Engineer: The target is nucleoside 2-deoxyribosyltransferase from Sordariomycetes.

Target sequence: MTGKSVFFAGTTSRGDWRKDLADSISHLSVTIFNPFRPDWDSTWKENISDERFKGQVEWELEMQERADIVVVYFEPETEAHISLLELGLCARSGKAIVACSELYKKRGNVQVVCARYGIPLVDNFEALQEKLVRKLGESDHNAP

Starting minibinder: MLTEAQIEKLKDELRDYYRAQGYPIDPKVPNRIIPAIIFGKMRALGLTIDEQLAQADRLMDLAR

Analyst: Every structure and outcome here is a computed prediction, and none comes from a measurement.

Engineer: Does Ile37Asn weaken or strengthen the binder's grip on the target?

Analyst: Neither, the predicted grip is essentially unchanged. Ile37, in the binder's second helix, rests against target Arg37 and Asp39. The polar asparagine only grazes those two and Pro38, at no evident cost here. The starting design remains the template.

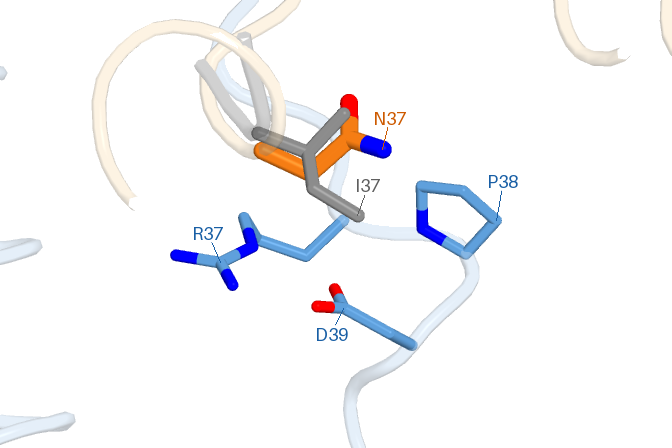
Ile37Asn, with the old side chain in gray, the new one in orange, and target Arg37, Pro38 and Asp39 in blue. In every panel, a dashed line is a polar contact in that particular model; the text follows the consensus of the predictions, so the two can differ.

Engineer: For binding, is Asn31Thr an upgrade or a downgrade?

Analyst: A predicted upgrade. In the loop before the binder's strand, Asn31 hydrogen-bonds to the backbone of target Ala22. Threonine bonds instead to the backbone of target Ile25, Ser26 and Leu28 and adds contact with Val30, keeping the main-chain bond to Leu28. Its short, hydroxyl-bearing side chain probably fits well where this target helix ends. Thr31 joins the template.

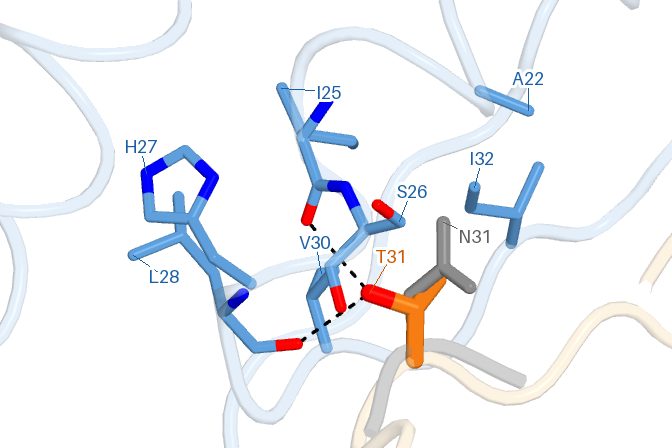
Asn31Thr among target Ala22, Ile25, Ser26, Leu28, Val30 and Ile32.

Engineer: Is Asp57Glu bad news for binding?

Analyst: Neither good nor bad, as modelled. Asp57, in the binder's third helix, lies against target Met1, whereas the longer glutamate keeps the charge and just brushes target Thr2. Elsewhere, hydrogen bonds to target Lys19 and Asn34 appear, and binder Phe39 leaves target Phe33. The template keeps Asp57.

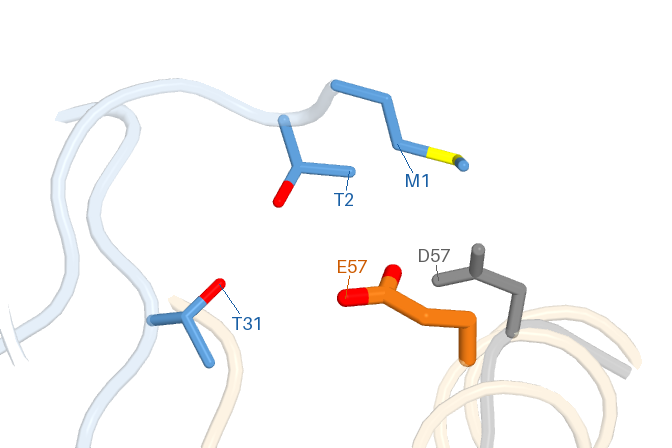
Asp57Glu beside target Met1, Thr2 and Thr31.

Engineer: Does Ile37Ser raise, lower or preserve binding?

Analyst: It lowers predicted binding. Serine still meets target Arg37 but loses isoleucine's contact with Asp39. A small polar side chain may cover too little of this target loop. Ile37 stays.

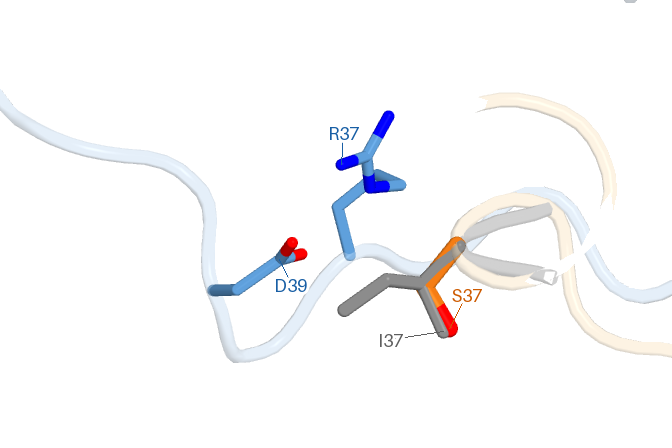
Ile37Ser beside target Arg37 and Asp39.

Engineer: Does Ile37Asp loosen or tighten the grip?

Analyst: It loosens the modelled grip. Aspartate makes a salt bridge with target Arg37, but also brings its negative charge close to target Asp39. Repulsion and lost packing probably outweigh the new bridge, so the substitution is dropped.

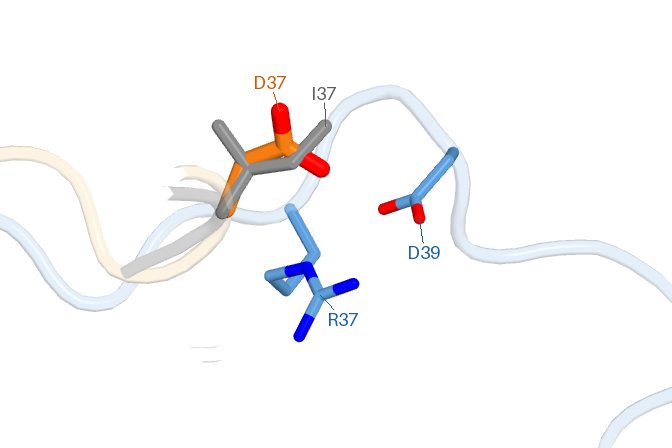
Ile37Asp with target Arg37 and Asp39.

Engineer: With Thr31 in the template, is Ile37Asn an upgrade or a downgrade?

Analyst: A downgrade in predicted binding. Asparagine again only skims target Arg37 and Asp39, and this time binder Thr31 also loses contact with target Val30. A substitution tolerated in one design can carry a cost in a close relative. Ile37 is retained.

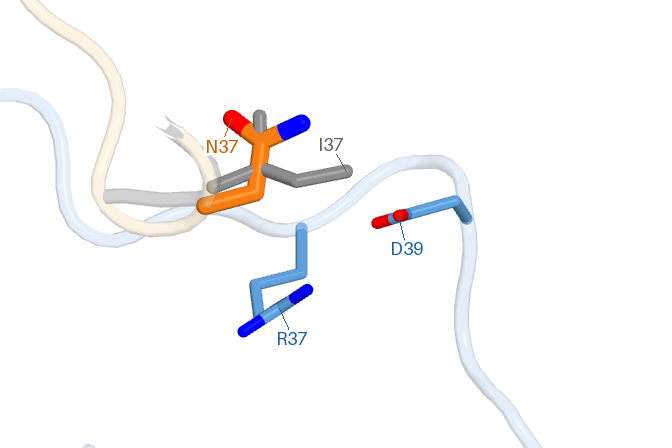
Ile37Asn next to target Arg37 and Asp39.

Engineer: Is Gly22Tyr bad news for binding?

Analyst: Yes, the prediction is worse. Gly22, in a binder loop, makes only glancing contact with target Lys19, and tyrosine does no more despite its large ring. The contacts don't explain the decline. The template is unchanged.

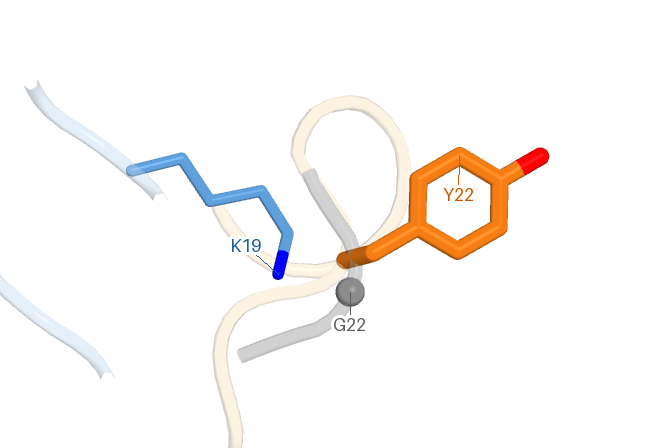
Gly22Tyr near target Lys19.

Engineer: Does Ile37Val raise, lower or preserve binding?

Analyst: It preserves computed binding. One carbon smaller, valine holds on to target Arg37 but not Asp39. Binder Arg43 gains a salt bridge with target Glu58, which may offset that loss and others at target Asn34 and Val30. Valine is not carried forward.

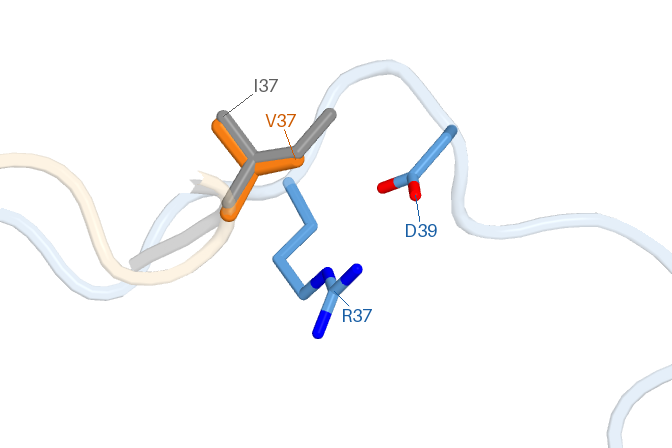
Ile37Val beside target Arg37 and Asp39.

Engineer: Does Ile33Lys weaken or strengthen the grip?

Analyst: Neither, the expected grip is about the same. On the binder's strand, Ile33 leans on target Ile32. Lysine exchanges that hydrophobic contact for one with target Ala22 and a hydrogen bond to Ser26, as its long stem and polar tip allow. The trade looks even, and Ile33 stays.

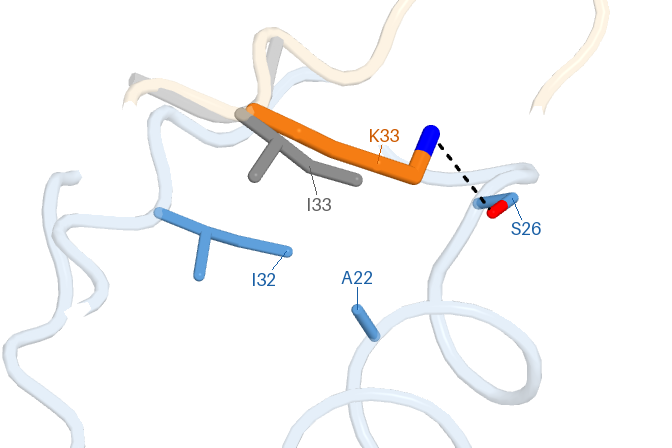
Ile33Lys with target Ala22, Ser26 and Ile32.

Engineer: Is Asp57Phe an upgrade or a downgrade for binding?

Analyst: Neither; the prediction is a sideways move. Phenylalanine keeps aspartate's contact with target Met1 and also reaches target Thr31. Since two acids and an aromatic ring fare alike, this third-helix position seems to have no strong need for charge. The template keeps Asp57.

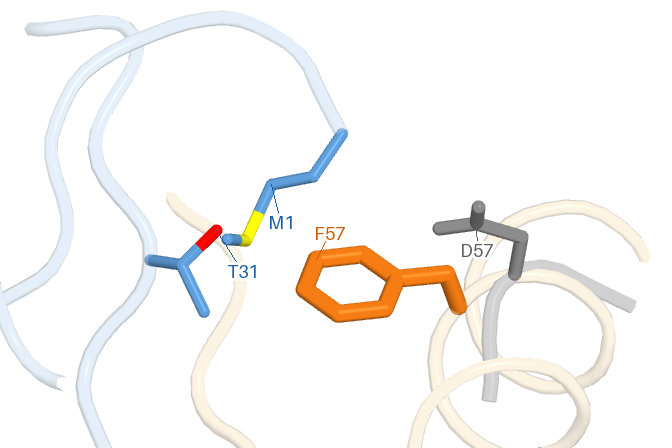
Asp57Phe beside target Met1 and Thr31.

Engineer: Is Ile34Ala bad news for binding?

Analyst: No, it's very good news: predicted binding improves greatly. Ile34, on the binder's strand, touches target Met1, Thr31 and Phe33. Alanine keeps only Phe33 of these, along with the main-chain hydrogen bonds to target Ile32 and Asn34. Meanwhile binder Leu53 and Ala56 gain contact with target Met1, which suggests that removing bulk lets the third helix settle against the target. Ala34 joins Thr31 in the template.

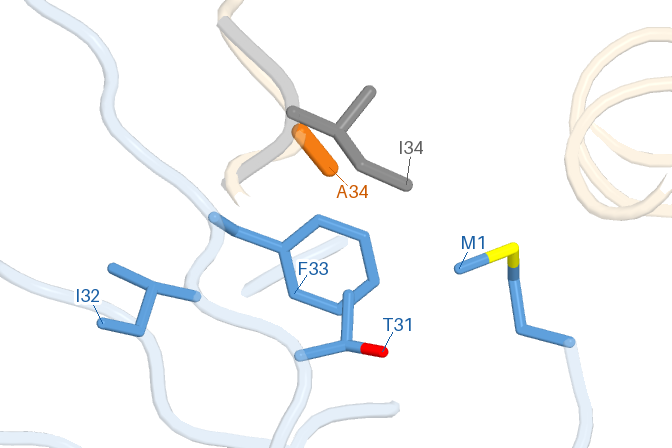
Ile34Ala among target Met1, Thr31, Ile32 and Phe33.

Engineer: Does Tyr17Ile raise, lower or preserve binding?

Analyst: It preserves binding in the prediction. Tyr17, in the binder's first helix, lies against target Pro38, while isoleucine finds no lasting partner. That ring contact appears dispensable, though a new hydrogen bond from binder Tyr23 to target Asn34 may compensate. Tyr17 stays.

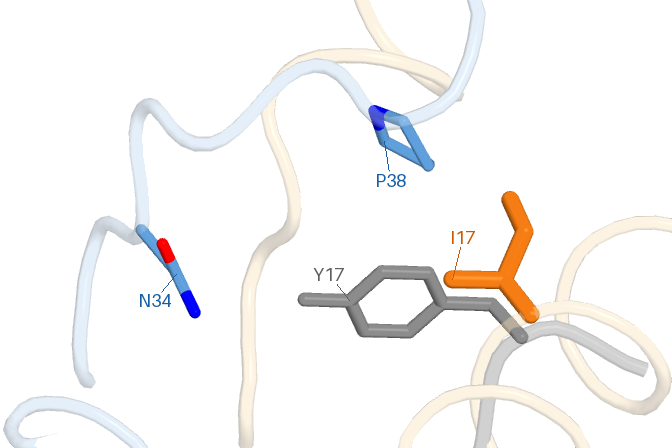
Tyr17Ile with target Asn34 and Pro38.

Engineer: With Ala34 in place, does Ile37Val weaken or strengthen the grip?

Analyst: It weakens the predicted grip sharply. In this template isoleucine spans target Arg37, Pro38 and Asp39, while valine reaches only Arg37. The binder shifts position, and its Tyr23 and Val29 come away from target Lys19 and Ser26. Valine was tolerated earlier, so this template may depend more on isoleucine's reach. Ile37 is kept.

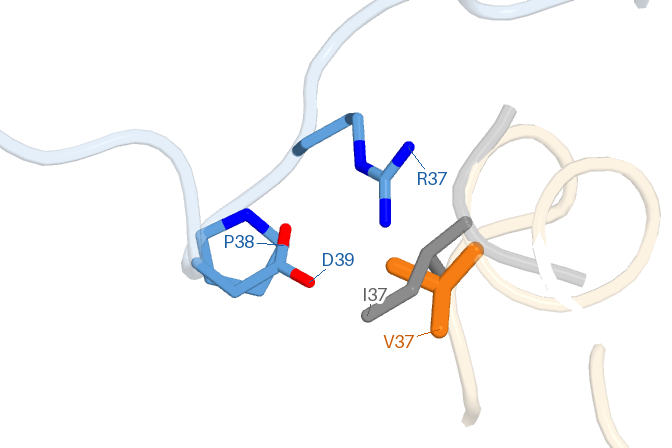
Ile37Val beside target Arg37, Pro38 and Asp39.

Engineer: Is Tyr23Leu an upgrade or a downgrade?

Analyst: A downgrade in modelled binding. From its binder loop, Tyr23 rests on target Lys19, but leucine scarcely reaches target Lys19 or Asp23. A broad ring probably covers the lysine's hydrocarbon stem better. The template keeps Tyr23.

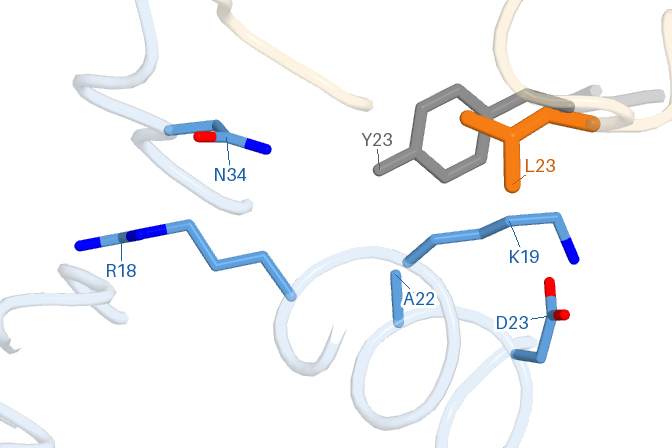
Tyr23Leu with target Arg18, Lys19, Ala22, Asp23 and Asn34.

Engineer: Is Leu53Ala bad news for binding?

Analyst: Yes, the prediction is far worse. Leu53, in the binder's third helix, nestles among target Met1, Phe33, Met63 and Arg66. With alanine, the binder cannot be placed reliably, so its new contacts are unknown. Leucine likely fills a largely hydrophobic hollow that a methyl group cannot, and it stays.

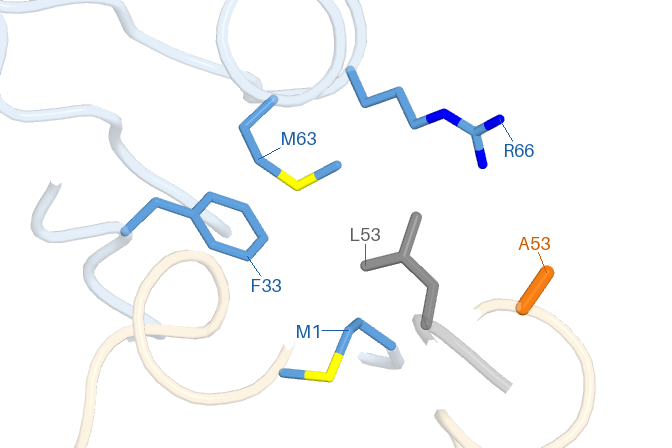
Leu53Ala laid onto the template's pose, with target Met1, Phe33, Met63 and Arg66.

Engineer: On the template carrying Ala34, does Gly22Tyr raise, lower or preserve binding?

Analyst: It raises predicted binding. Where glycine only brushes target Lys19, Tyr22 makes a backbone hydrogen bond with it. Binder Tyr23 also bonds to target Asn34, and binder Met60 meets target Met1 and Thr31, though binder Ala56 leaves Met1. The ring shows no packing of its own, and the same substitution hurt earlier, so the gain may come from how this particular template seats itself. Tyr22 is carried forward.

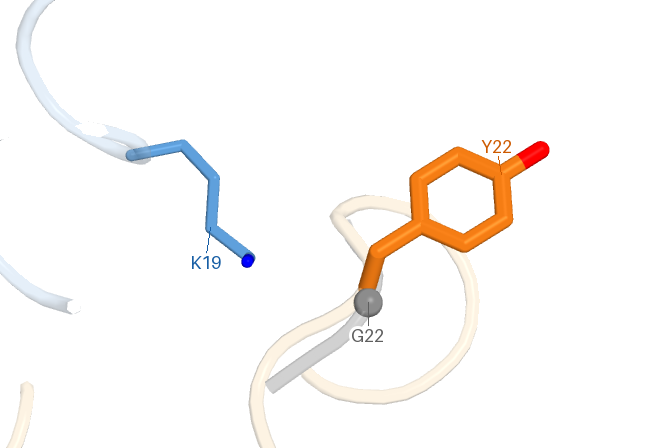
Gly22Tyr beside target Lys19.

Engineer: Does Asp50Leu loosen or tighten the grip?

Analyst: It loosens the expected grip severely. Asp50, in the binder's third helix, forms a salt bridge with target Arg66. Leucine has no charge to offer, and the variant yields no trustworthy bound arrangement. Losing the charge pair is the likely cause. Asp50 stays.

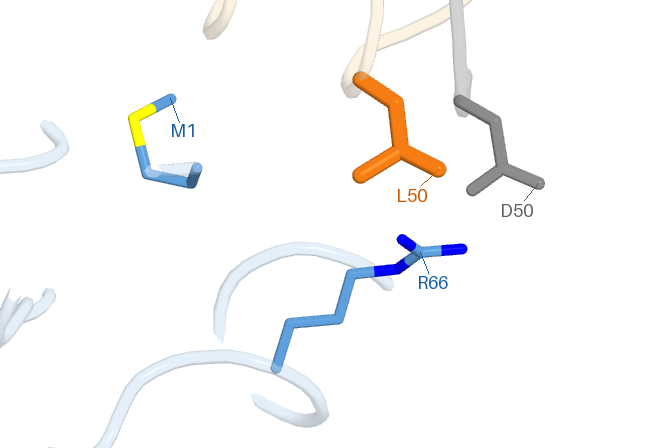
Asp50Leu laid onto the template's pose, with target Met1 and Arg66.

Engineer: Is Ile37Gln an upgrade or a downgrade?

Analyst: Neither; computed binding holds about level. Glutamine gives up target Arg37 but is long enough to lie against Asp39. Binder Tyr17 and Gln21 pick up contacts with target Phe36, perhaps making up the difference. The template keeps Ile37.

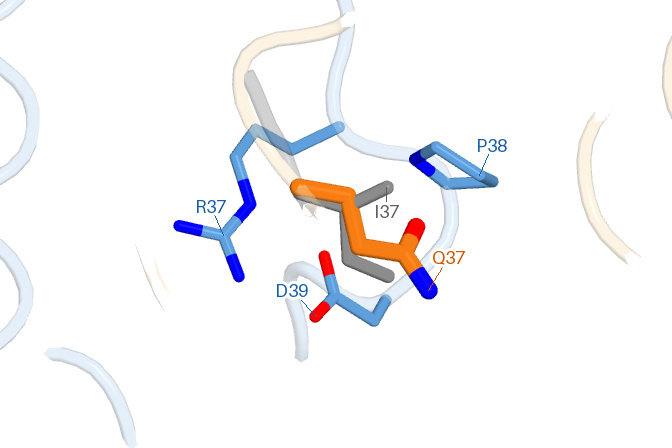
Ile37Gln with target Arg37, Pro38 and Asp39.

Engineer: Is Thr31Val bad news for binding?

Analyst: Neither good nor bad, by prediction. Valine has threonine's shape without the hydroxyl, so the side-chain hydrogen bonds to target Ile25 and Ser26 go. It makes main-chain bonds to target Ser26 and Leu28 and fits against Ser26, Val30 and Ile32. This suggests that threonine's advantage over asparagine owes more to its compact, branched shape than to its hydroxyl. Binder Thr31 stays.

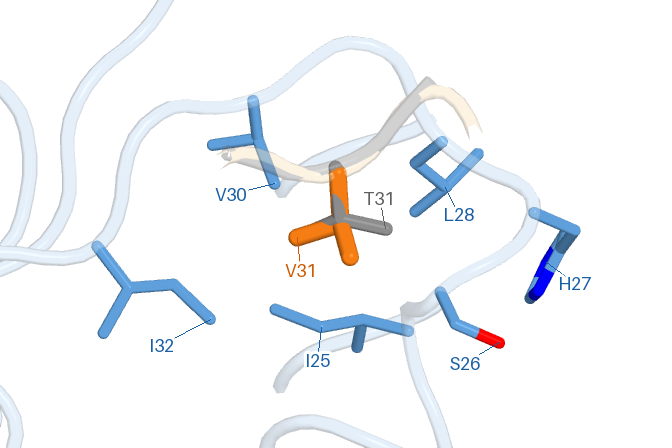
Thr31Val among target Ile25, Ser26, Leu28, Val30 and Ile32.

Engineer: Which design is best overall?

Analyst: The one carrying Gly22Tyr + Asn31Thr + Ile34Ala. Its predicted binding is far better than the starting design's, and its interface is modelled with confidence.

Final sequence: MLTEAQIEKLKDELRDYYRAQYYPIDPKVPTRIAPAIIFGKMRALGLTIDEQLAQADRLMDLAR

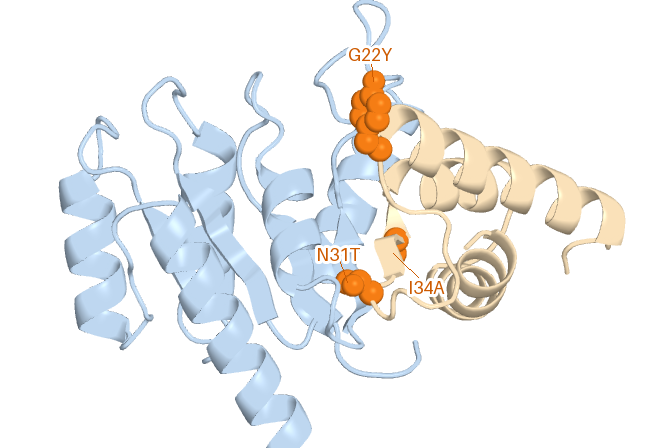
The whole final complex, with the target in pale blue, the binder in pale orange, and binder side chains Tyr22, Thr31 and Ala34 as orange spheres.

Engineer: What does this target want from a binder?

Analyst: The predictions favor a binder strand, positions 32 to 34, whose backbone pairs with target Val30, Ile32 and Asn34. Alanine suits binder position 34 much better than bulky isoleucine, and position 31 favors a compact, branched threonine or valine.

On the binder's third helix, they favor hydrophobic Leu53 against target Phe33 and Met63, and acidic Asp50 opposite target Arg66. In the binder's loop, they favor aromatic Tyr23 against target Lys19, while Tyr22 helps only in the trial with Ala34 present. Binder positions 17, 33 and 57 tolerate the substitutions tried.

Nothing tried beats isoleucine at binder position 37, where it spans target Arg37 and Asp39. Glutamine matches it, serine and aspartate do worse, and asparagine and valine are neutral or harmful depending on the template. The predictions argue against shortening that side chain, trimming binder Leu53 or making binder Asp50 hydrophobic, and against assuming that a substitution keeps its effect once the template changes.